# Mutating a minibinder against Gilliamella serine O-acetyltransferase

This site on serine O-acetyltransferase from Gilliamella sp. is built from short strands and loops, where hydrophobic side chains lie among polar ones and exposed backbone. The chemical problem for a 75-residue minibinder was to cover that surface while replacing the hydrogen bonds it would otherwise make with water. Every structure and binding outcome here came from computation, not measurement.

Target sequence: VHPYSITINRNVTIGDNLTIHQNVTIGQSHSPIRIIIGDNVSIGANSVILGGKIKIGNNVKIGAMSFVNKDIPDNCTVYTQKTNTIIQ

Starting binder sequence: DDDNVIKSLNVTLDLPSPGLYRVYAEWDDELVEEAVVEVPEDDPNKVTVRFENLPTFPDDDDDGDDFLTIPVEEL

Predicted starting complex, target first:
């Protein structure tokens, strides 16, 4: 058995054709959750839609390993940028 | 509004080996829907499972969080 860790919390509304990959969490917060996701959205692996009140529009691409904690307008691509810090 | 619904959801899976898999949609360990998919031997092991009109079930005042989860079983 290969468990995939995809979790969608309560109080979420999702339109047509949401695509999600492994280890995605929609709704993670200590606050009441109300998340509305529109049509044709994709969410890359290991991303988190942080809870509270969030609206994600239509035709949004969310890159892998992203944190989303703001409303996202239609027709956007979102990445949370990361780089290496090398300690010698 | 009052309707907590997942209108359609495409789950893209990166599975470790070719073969048949059963993909479940479970709310709090209770089966809501299932599908069978095949990972072909000769191609990228990305497959997509589509679920339509999945309900989200609001928490009914328990202290724990209720989740929709997508377990996968190798056949």
């Amino acid at each position: 058995v290969h468990p995939y860790s995809i979790t969608i919390n309560r109080n979420v509304t999702i339109g047509d054709n949401l695509t999600i990959h492994q280890n995605v969490t929609i709704g993670q917060s200590h606050s009441p959750i109300r998340i509305i996701i529109g049509d044709n959205v994709s969410i890359g692996a290991n991303s988190v839609i942080l809870g509270g009140k969030i609206k994600i529009g239509n035709n949004v691409k969310i890159g892998a390993m992203s944190f989303v904690n703001k409303d996202i307008p239609d027709n956007c691509t979102v990445y949370t940028q990361k780089t290496n810090t090398i300690i010698q | 509004d009052d309707d907590n619904v997942i209108k359609s959801l495409n789950v893209t899976l990166d599975l470790p080996s070719p073969g048949l898999y059963r993909v479940y949609a479970e709310w709090d360990d209770e089966l809501v829907e299932e599908a069978v998919v095949e990972v072909p031997e000769d191609d990228p092991n990305k497959v997509t499972v589509r679920f339509e009109n999945l309900p989200t079930f609001p928490d009914d005042d328990d202290d724990g969080d209720d989740f929709l989860t997508i377990p996968v079983e190798e056949l």

## Design 1: L13K, V72E

Binder Leu13 and Val72, on the first and fifth strands, both rested against target Tyr4. With L13K and V72E, modelled binding dropped sharply, and no reliable pose emerged. Two charges probably made poor partners for the aromatic ring. The starting binder remained the working design.

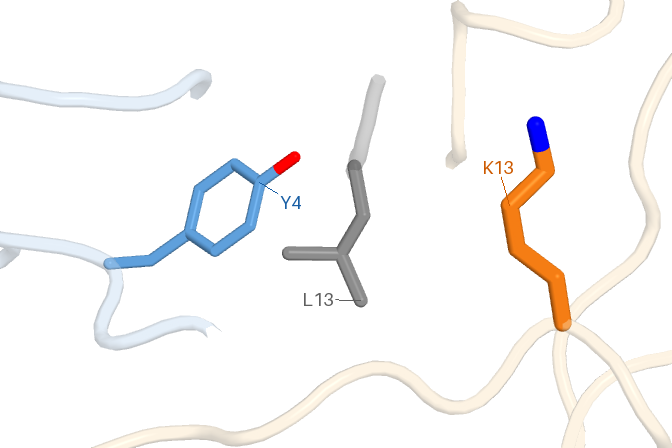
L13K laid onto the earlier pose beside target Tyr4, with the old side chain gray, the new one orange and the target blue. The close-ups each come from a single predicted structure, whose polar contacts are dashed; only those that persist from model to model count as bonds in the text.

## Design 2: V5R, R50T

Binder loop residue Val5 paired backbones with target Ile14, and fourth-strand Arg50 hydrogen-bonded to target Asn17. Predicted affinity stayed about the same, and neither mutation was kept. Thr50 lost its contact, while Arg5 preserved the backbone bond, which plausibly depends little on the side chain.

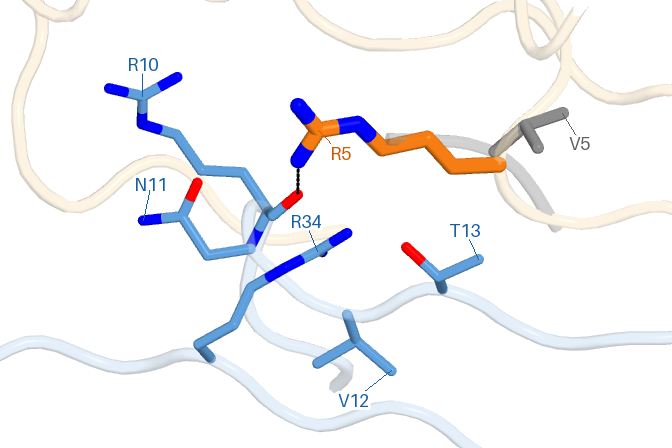
V5R with target Arg10 through Thr13 and Arg34.

## Design 3: D3N, N4Y, S8L, L15W

Binder Asp3, Asn4 and Ser8 hydrogen-bonded to target Thr13, Asn11 and Asn17, respectively, and Leu15 touched target Tyr4. The prediction classed this mutant as strongly affinity-reducing, and it was discarded without a dependable pose. Leucine cannot replace serine's hydroxyl bond, and the new aromatics may have crowded the site.

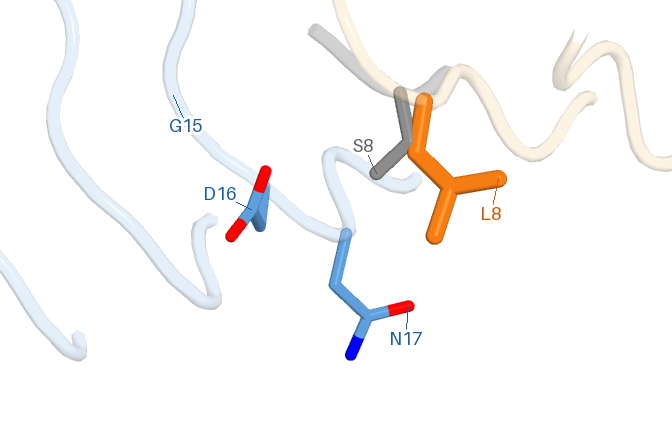
S8L with target Gly15, Asp16 and Asn17.

## Design 4: D1A, I70T

Binder Asp1 had no lasting contact, whereas fifth-strand Ile70 lay against target Ile6. Binding fell steeply, per the model, and the pair was dropped. The binder could not be placed confidently. A smaller, more polar residue facing the target's isoleucine seemed the likelier cause.

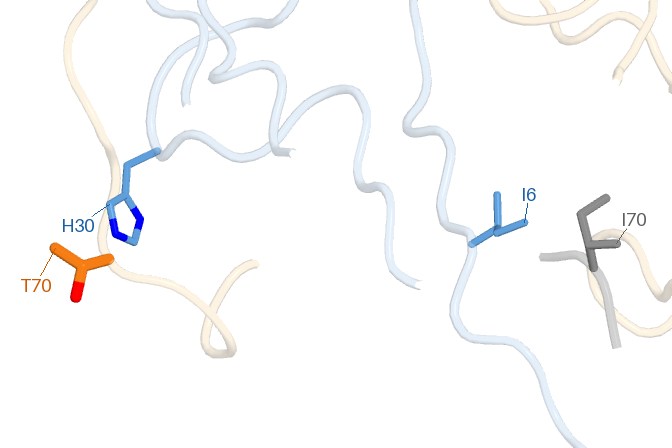
I70T laid onto the earlier pose near target Ile6 and His30.

## Design 5: D3E, K7R, V11T, V72F

Binder Asp3 bonded to target Thr13, and Lys7 ran along target Ile14 to Asp16. Binder Val11 and Val72 touched target Ile20 and Tyr4, respectively. Predicted affinity went down, and the variant was set aside. Its pose was uncertain, but since both charges were conserved, suspicion fell on polarity at 11 or bulk at 72.

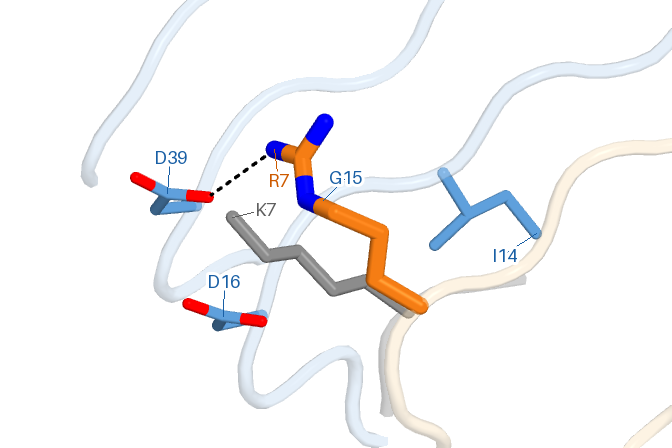
K7R with target Ile14, Gly15, Asp16 and Asp39.

## Design 6: D14N, E74L

The backbone of binder loop residue Asp14 bonded to target Tyr4, while Glu74 had no steady partner. The mutant was computed to be roughly affinity-neutral and was not kept. Asn14 only grazed the target and Leu74 stayed clear. A new contact between binder Leu13 and target Gln22 may have offset the lost bond.

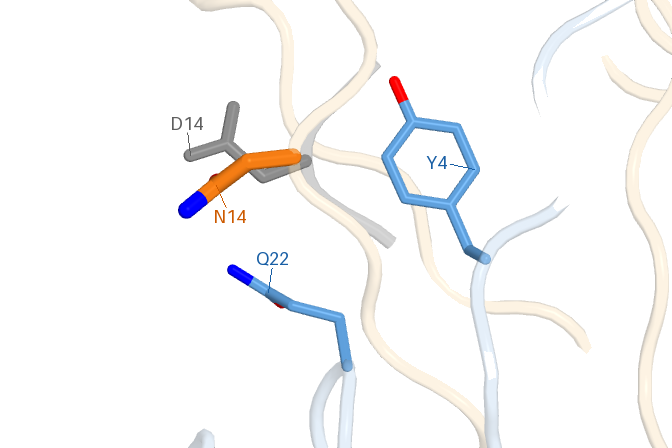
D14N with target Tyr4 and Gln22.

## Design 7: I6L, D66S, F67V, V72K

Binder Ile6 nestled against target Ile8 and Ile14, and Asp66 skimmed target Ile8 to Arg10. Binder Phe67 covered target Thr7 and Asn9, and Val72 met target Tyr4. Modelled binding dropped heavily, leaving no trustworthy pose, and the set was rejected. Losing the ring at 67 or placing a charge at 72 could each have disrupted packing.

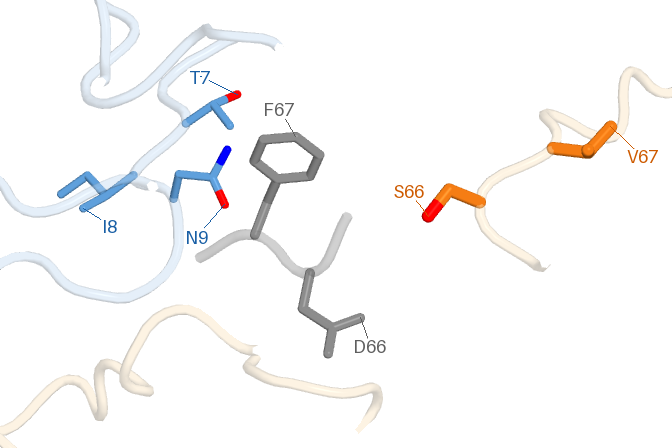
D66S and F67V laid onto the earlier pose beside target Thr7, Ile8 and Asn9.

## Design 8: D3M, L9I

Binder Asp3 bonded through its backbone to target Thr13, and first-strand Leu9 contacted target Leu18 and Ile20. Predicted affinity hardly moved, so the working design stood. Met3 lost the bond, and Ile9 settled against target Ile14 and Leu18, apparently trading one hydrophobic contact for another.

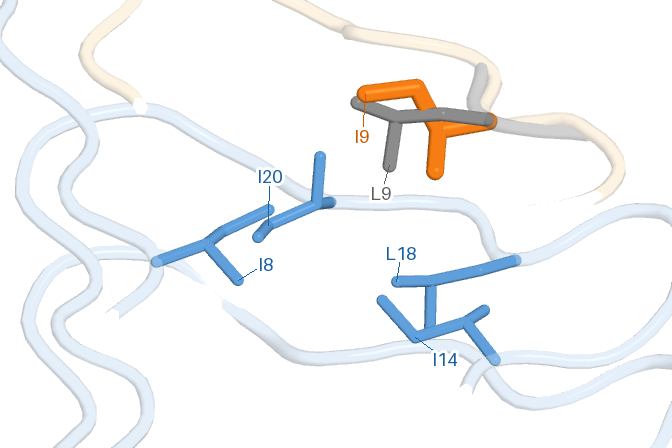
L9I among target Ile8, Ile14, Leu18 and Ile20.

## Design 9: I6T, D14W

In the binder's loops, Ile6 touched target Ile8 and Ile14, and Asp14 bonded to target Tyr4. The mutant was predicted to be affinity-reducing and was discarded. No clear pose resulted. Threonine may have suited the two isoleucines poorly, though tryptophan's bulk could also have mattered.

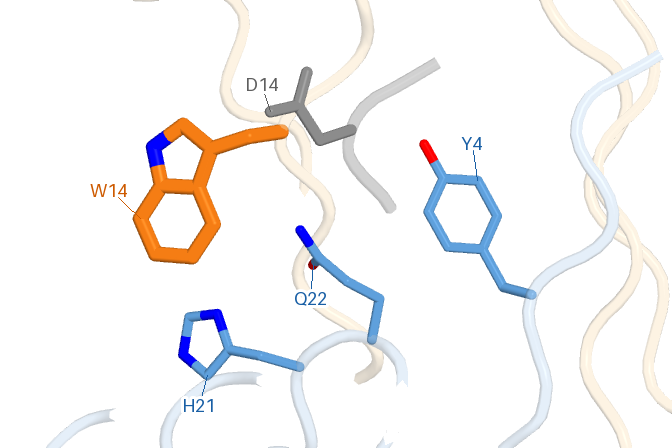
D14W with target Tyr4, His21 and Gln22.

## Design 10: L13F, W27F

Binder Leu13 leaned on target Tyr4, and second-strand Trp27 brushed target Ile8 and Arg10. Binding held about steady, per the model, and the pair was not adopted. Phe13 reached target Tyr4, Ile6 and Gln22, but Phe27 made no stable contact and binder Ile70 lost its packing against target Ile6. Gains and losses may have cancelled.

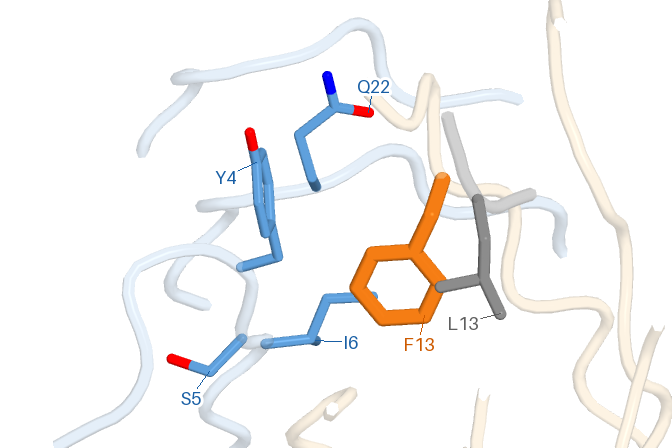
L13F with target Tyr4, Ser5, Ile6 and Gln22.

## Design 11: T12V, L13F

On the binder's first strand, Thr12 paired backbones with target Ile20 and touched His21, while Leu13 met target Tyr4. Predicted affinity went up, and this became the working design.

Val12 kept those contacts and added a backbone bond to target Gln22. Phe13 again spanned target Tyr4, Ile6 and Gln22. Valine favors strand geometry and may have extended the pairing while the ring covered more surface. Because design 10 also carried W27F, the comparison did not isolate T12V.

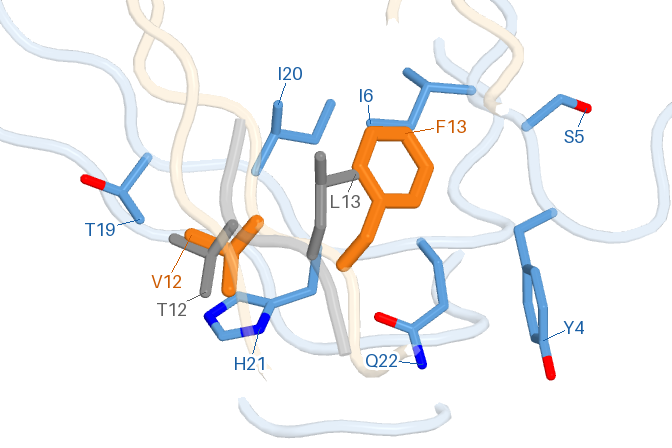
T12V and L13F with target Tyr4 through Ile6 and Thr19 through Gln22.

## Design 12: D66G, P71S

In the new working design, binder loop residue Asp66 held target Arg10 through packing, a salt bridge and a backbone bond. Fifth-strand Pro71 touched target His2. The mutant was classed computationally as affinity-enhancing, and both mutations were carried forward.

Gly66 kept only the backbone bond, and Ser71 lightly brushed target Tyr4 and Ser5. The contacts did not explain the gain, although relief of backbone strain was possible.

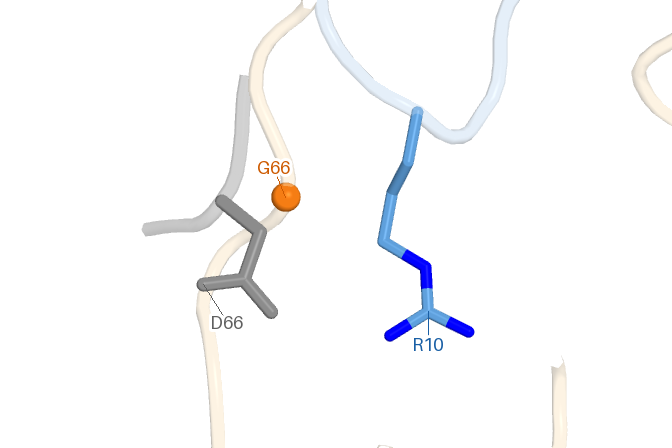
D66G beside target Arg10.

## Design 13: N10Y, E73Q

Binder Asn10 paired backbones with target Leu18 and Ile20 and lay over Thr19, while Glu73 scarcely reached target His2. Modelled binding was essentially unchanged, and neither mutation was retained. Tyr10 packed against target Asn17 instead, binder Arg50 lost its bond to that residue, and Gln73 had no steady contact. Both backbone bonds survived, which probably explained the tolerance.

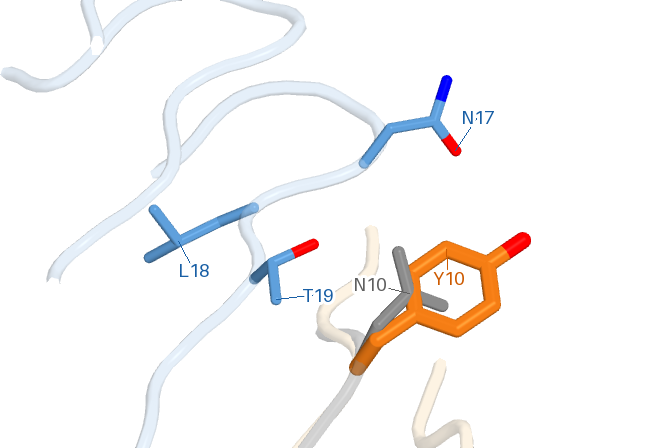
N10Y with target Asn17, Leu18 and Thr19.

## Design 14: F57Y, D65N, G66K, T69I

Three binder loop residues met target Arg10: Phe57 by packing, Asp65 marginally and Gly66 through the backbone. Fifth-strand Thr69 grazed target Ser5 to Thr7. Predicted affinity rose, and all four mutations entered the working design.

Tyr57 paired backbones with target Asn11, Lys66 kept the existing bond, and Asn65 and Ile69 stayed peripheral. Binder residues 4 to 6 also gained contacts with target Asn11 and Val12. The loops may have seated better together, but no single mutation could be credited.

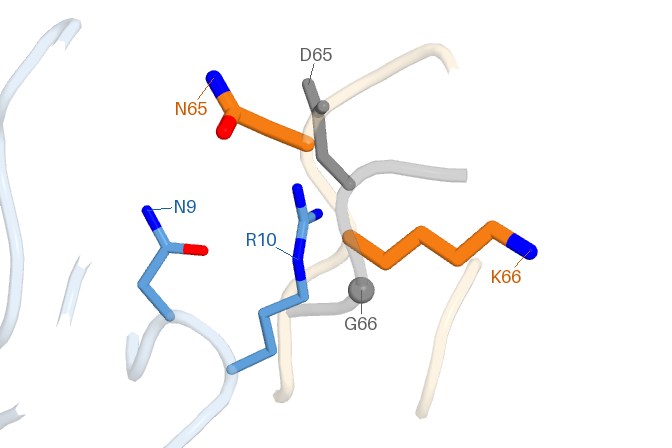
G66K and D65N with target Asn9 and Arg10.

## Design 15: V11A, P58T

Binder Val11 now sat against target Ile6, and loop residue Pro58 skirted target Arg10 and Asn11. Binding dropped, per the model, and the pair was rejected. Ala11 hardly reached target Ile6, Thr58 remained marginal, and binder residues 3 to 5 lost hydrogen bonds. Alanine was plausibly too short, though P58T may have contributed.

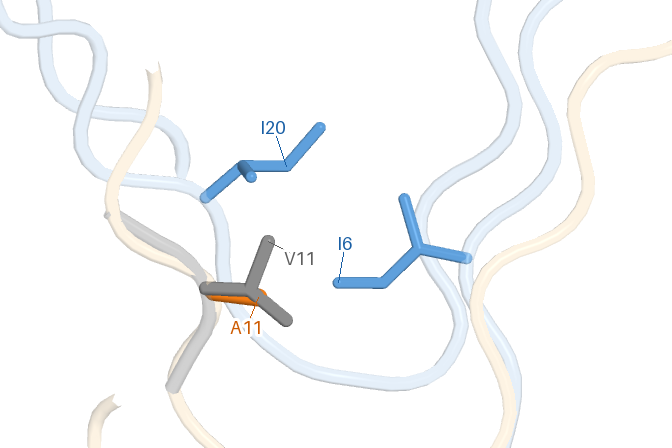
V11A with target Ile6 and Ile20.

## Design 16: K7P, P58T

Binder Lys7 paired backbones with target Ile14 and touched Gly15 and Asp16, while Pro58 lay at the interface's rim. The predicted classification was affinity-reducing, and the working design stood. Pro7, lacking an amide hydrogen, lost the backbone bond and touched only target Gly15. Thr58 grazed target Asn11. Binder residues 3 to 5 lost the same bonds as in design 15, so the shared P58T was also suspect.

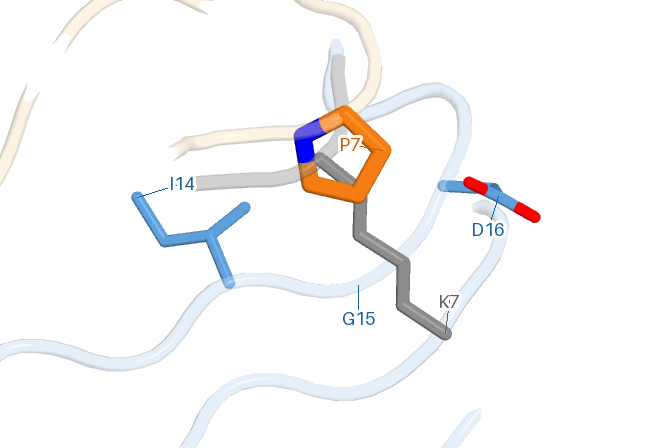
K7P with target Ile14, Gly15 and Asp16.

## The final design: T12V, L13F, F57Y, D65N, D66K, T69I, P71S

Design 14 was the best overall, with a confidently modelled interface and far better predicted binding than the start.

Final binder sequence: DDDNVIKSLNVVFDLPSPGLYRVYAEWDDELVEEAVVEVPEDDPNKVTVRFENLPTYPDDDDDGNKFLIISVEEL

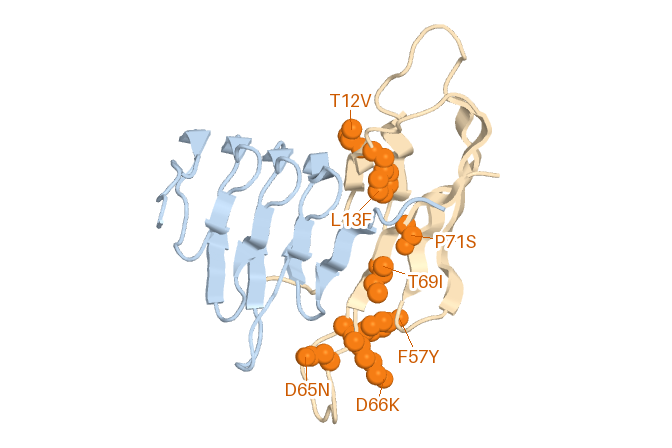
The whole final complex, with the target pale blue, the binder pale orange and side chains that differ from the start as orange spheres.

The predictions favored a binder that paired backbones along two stretches: binder residues 5 to 12 with target Val12 to Gln22, and binder residues 66 to 70 with target Ile6 to Arg10. Hydrophobic side chains at binder positions 6, 9, 11 and 68 covered the target's aliphatic residues, while Phe13, Leu15 and Val72 surrounded target Tyr4. Valine at 12 was favored together with phenylalanine at 13. The best design also kept a small hydroxyl side chain at 8, an aromatic ring at 67 and isoleucine at 70.

Binder positions 5, 10 and 66 accepted quite different side chains while their backbone bonds persisted. The predictions argued against charge at 13 or 72, threonine at 6, 11, 58 or 70, alanine at 11 and proline at 7, although each was tested only alongside other mutations.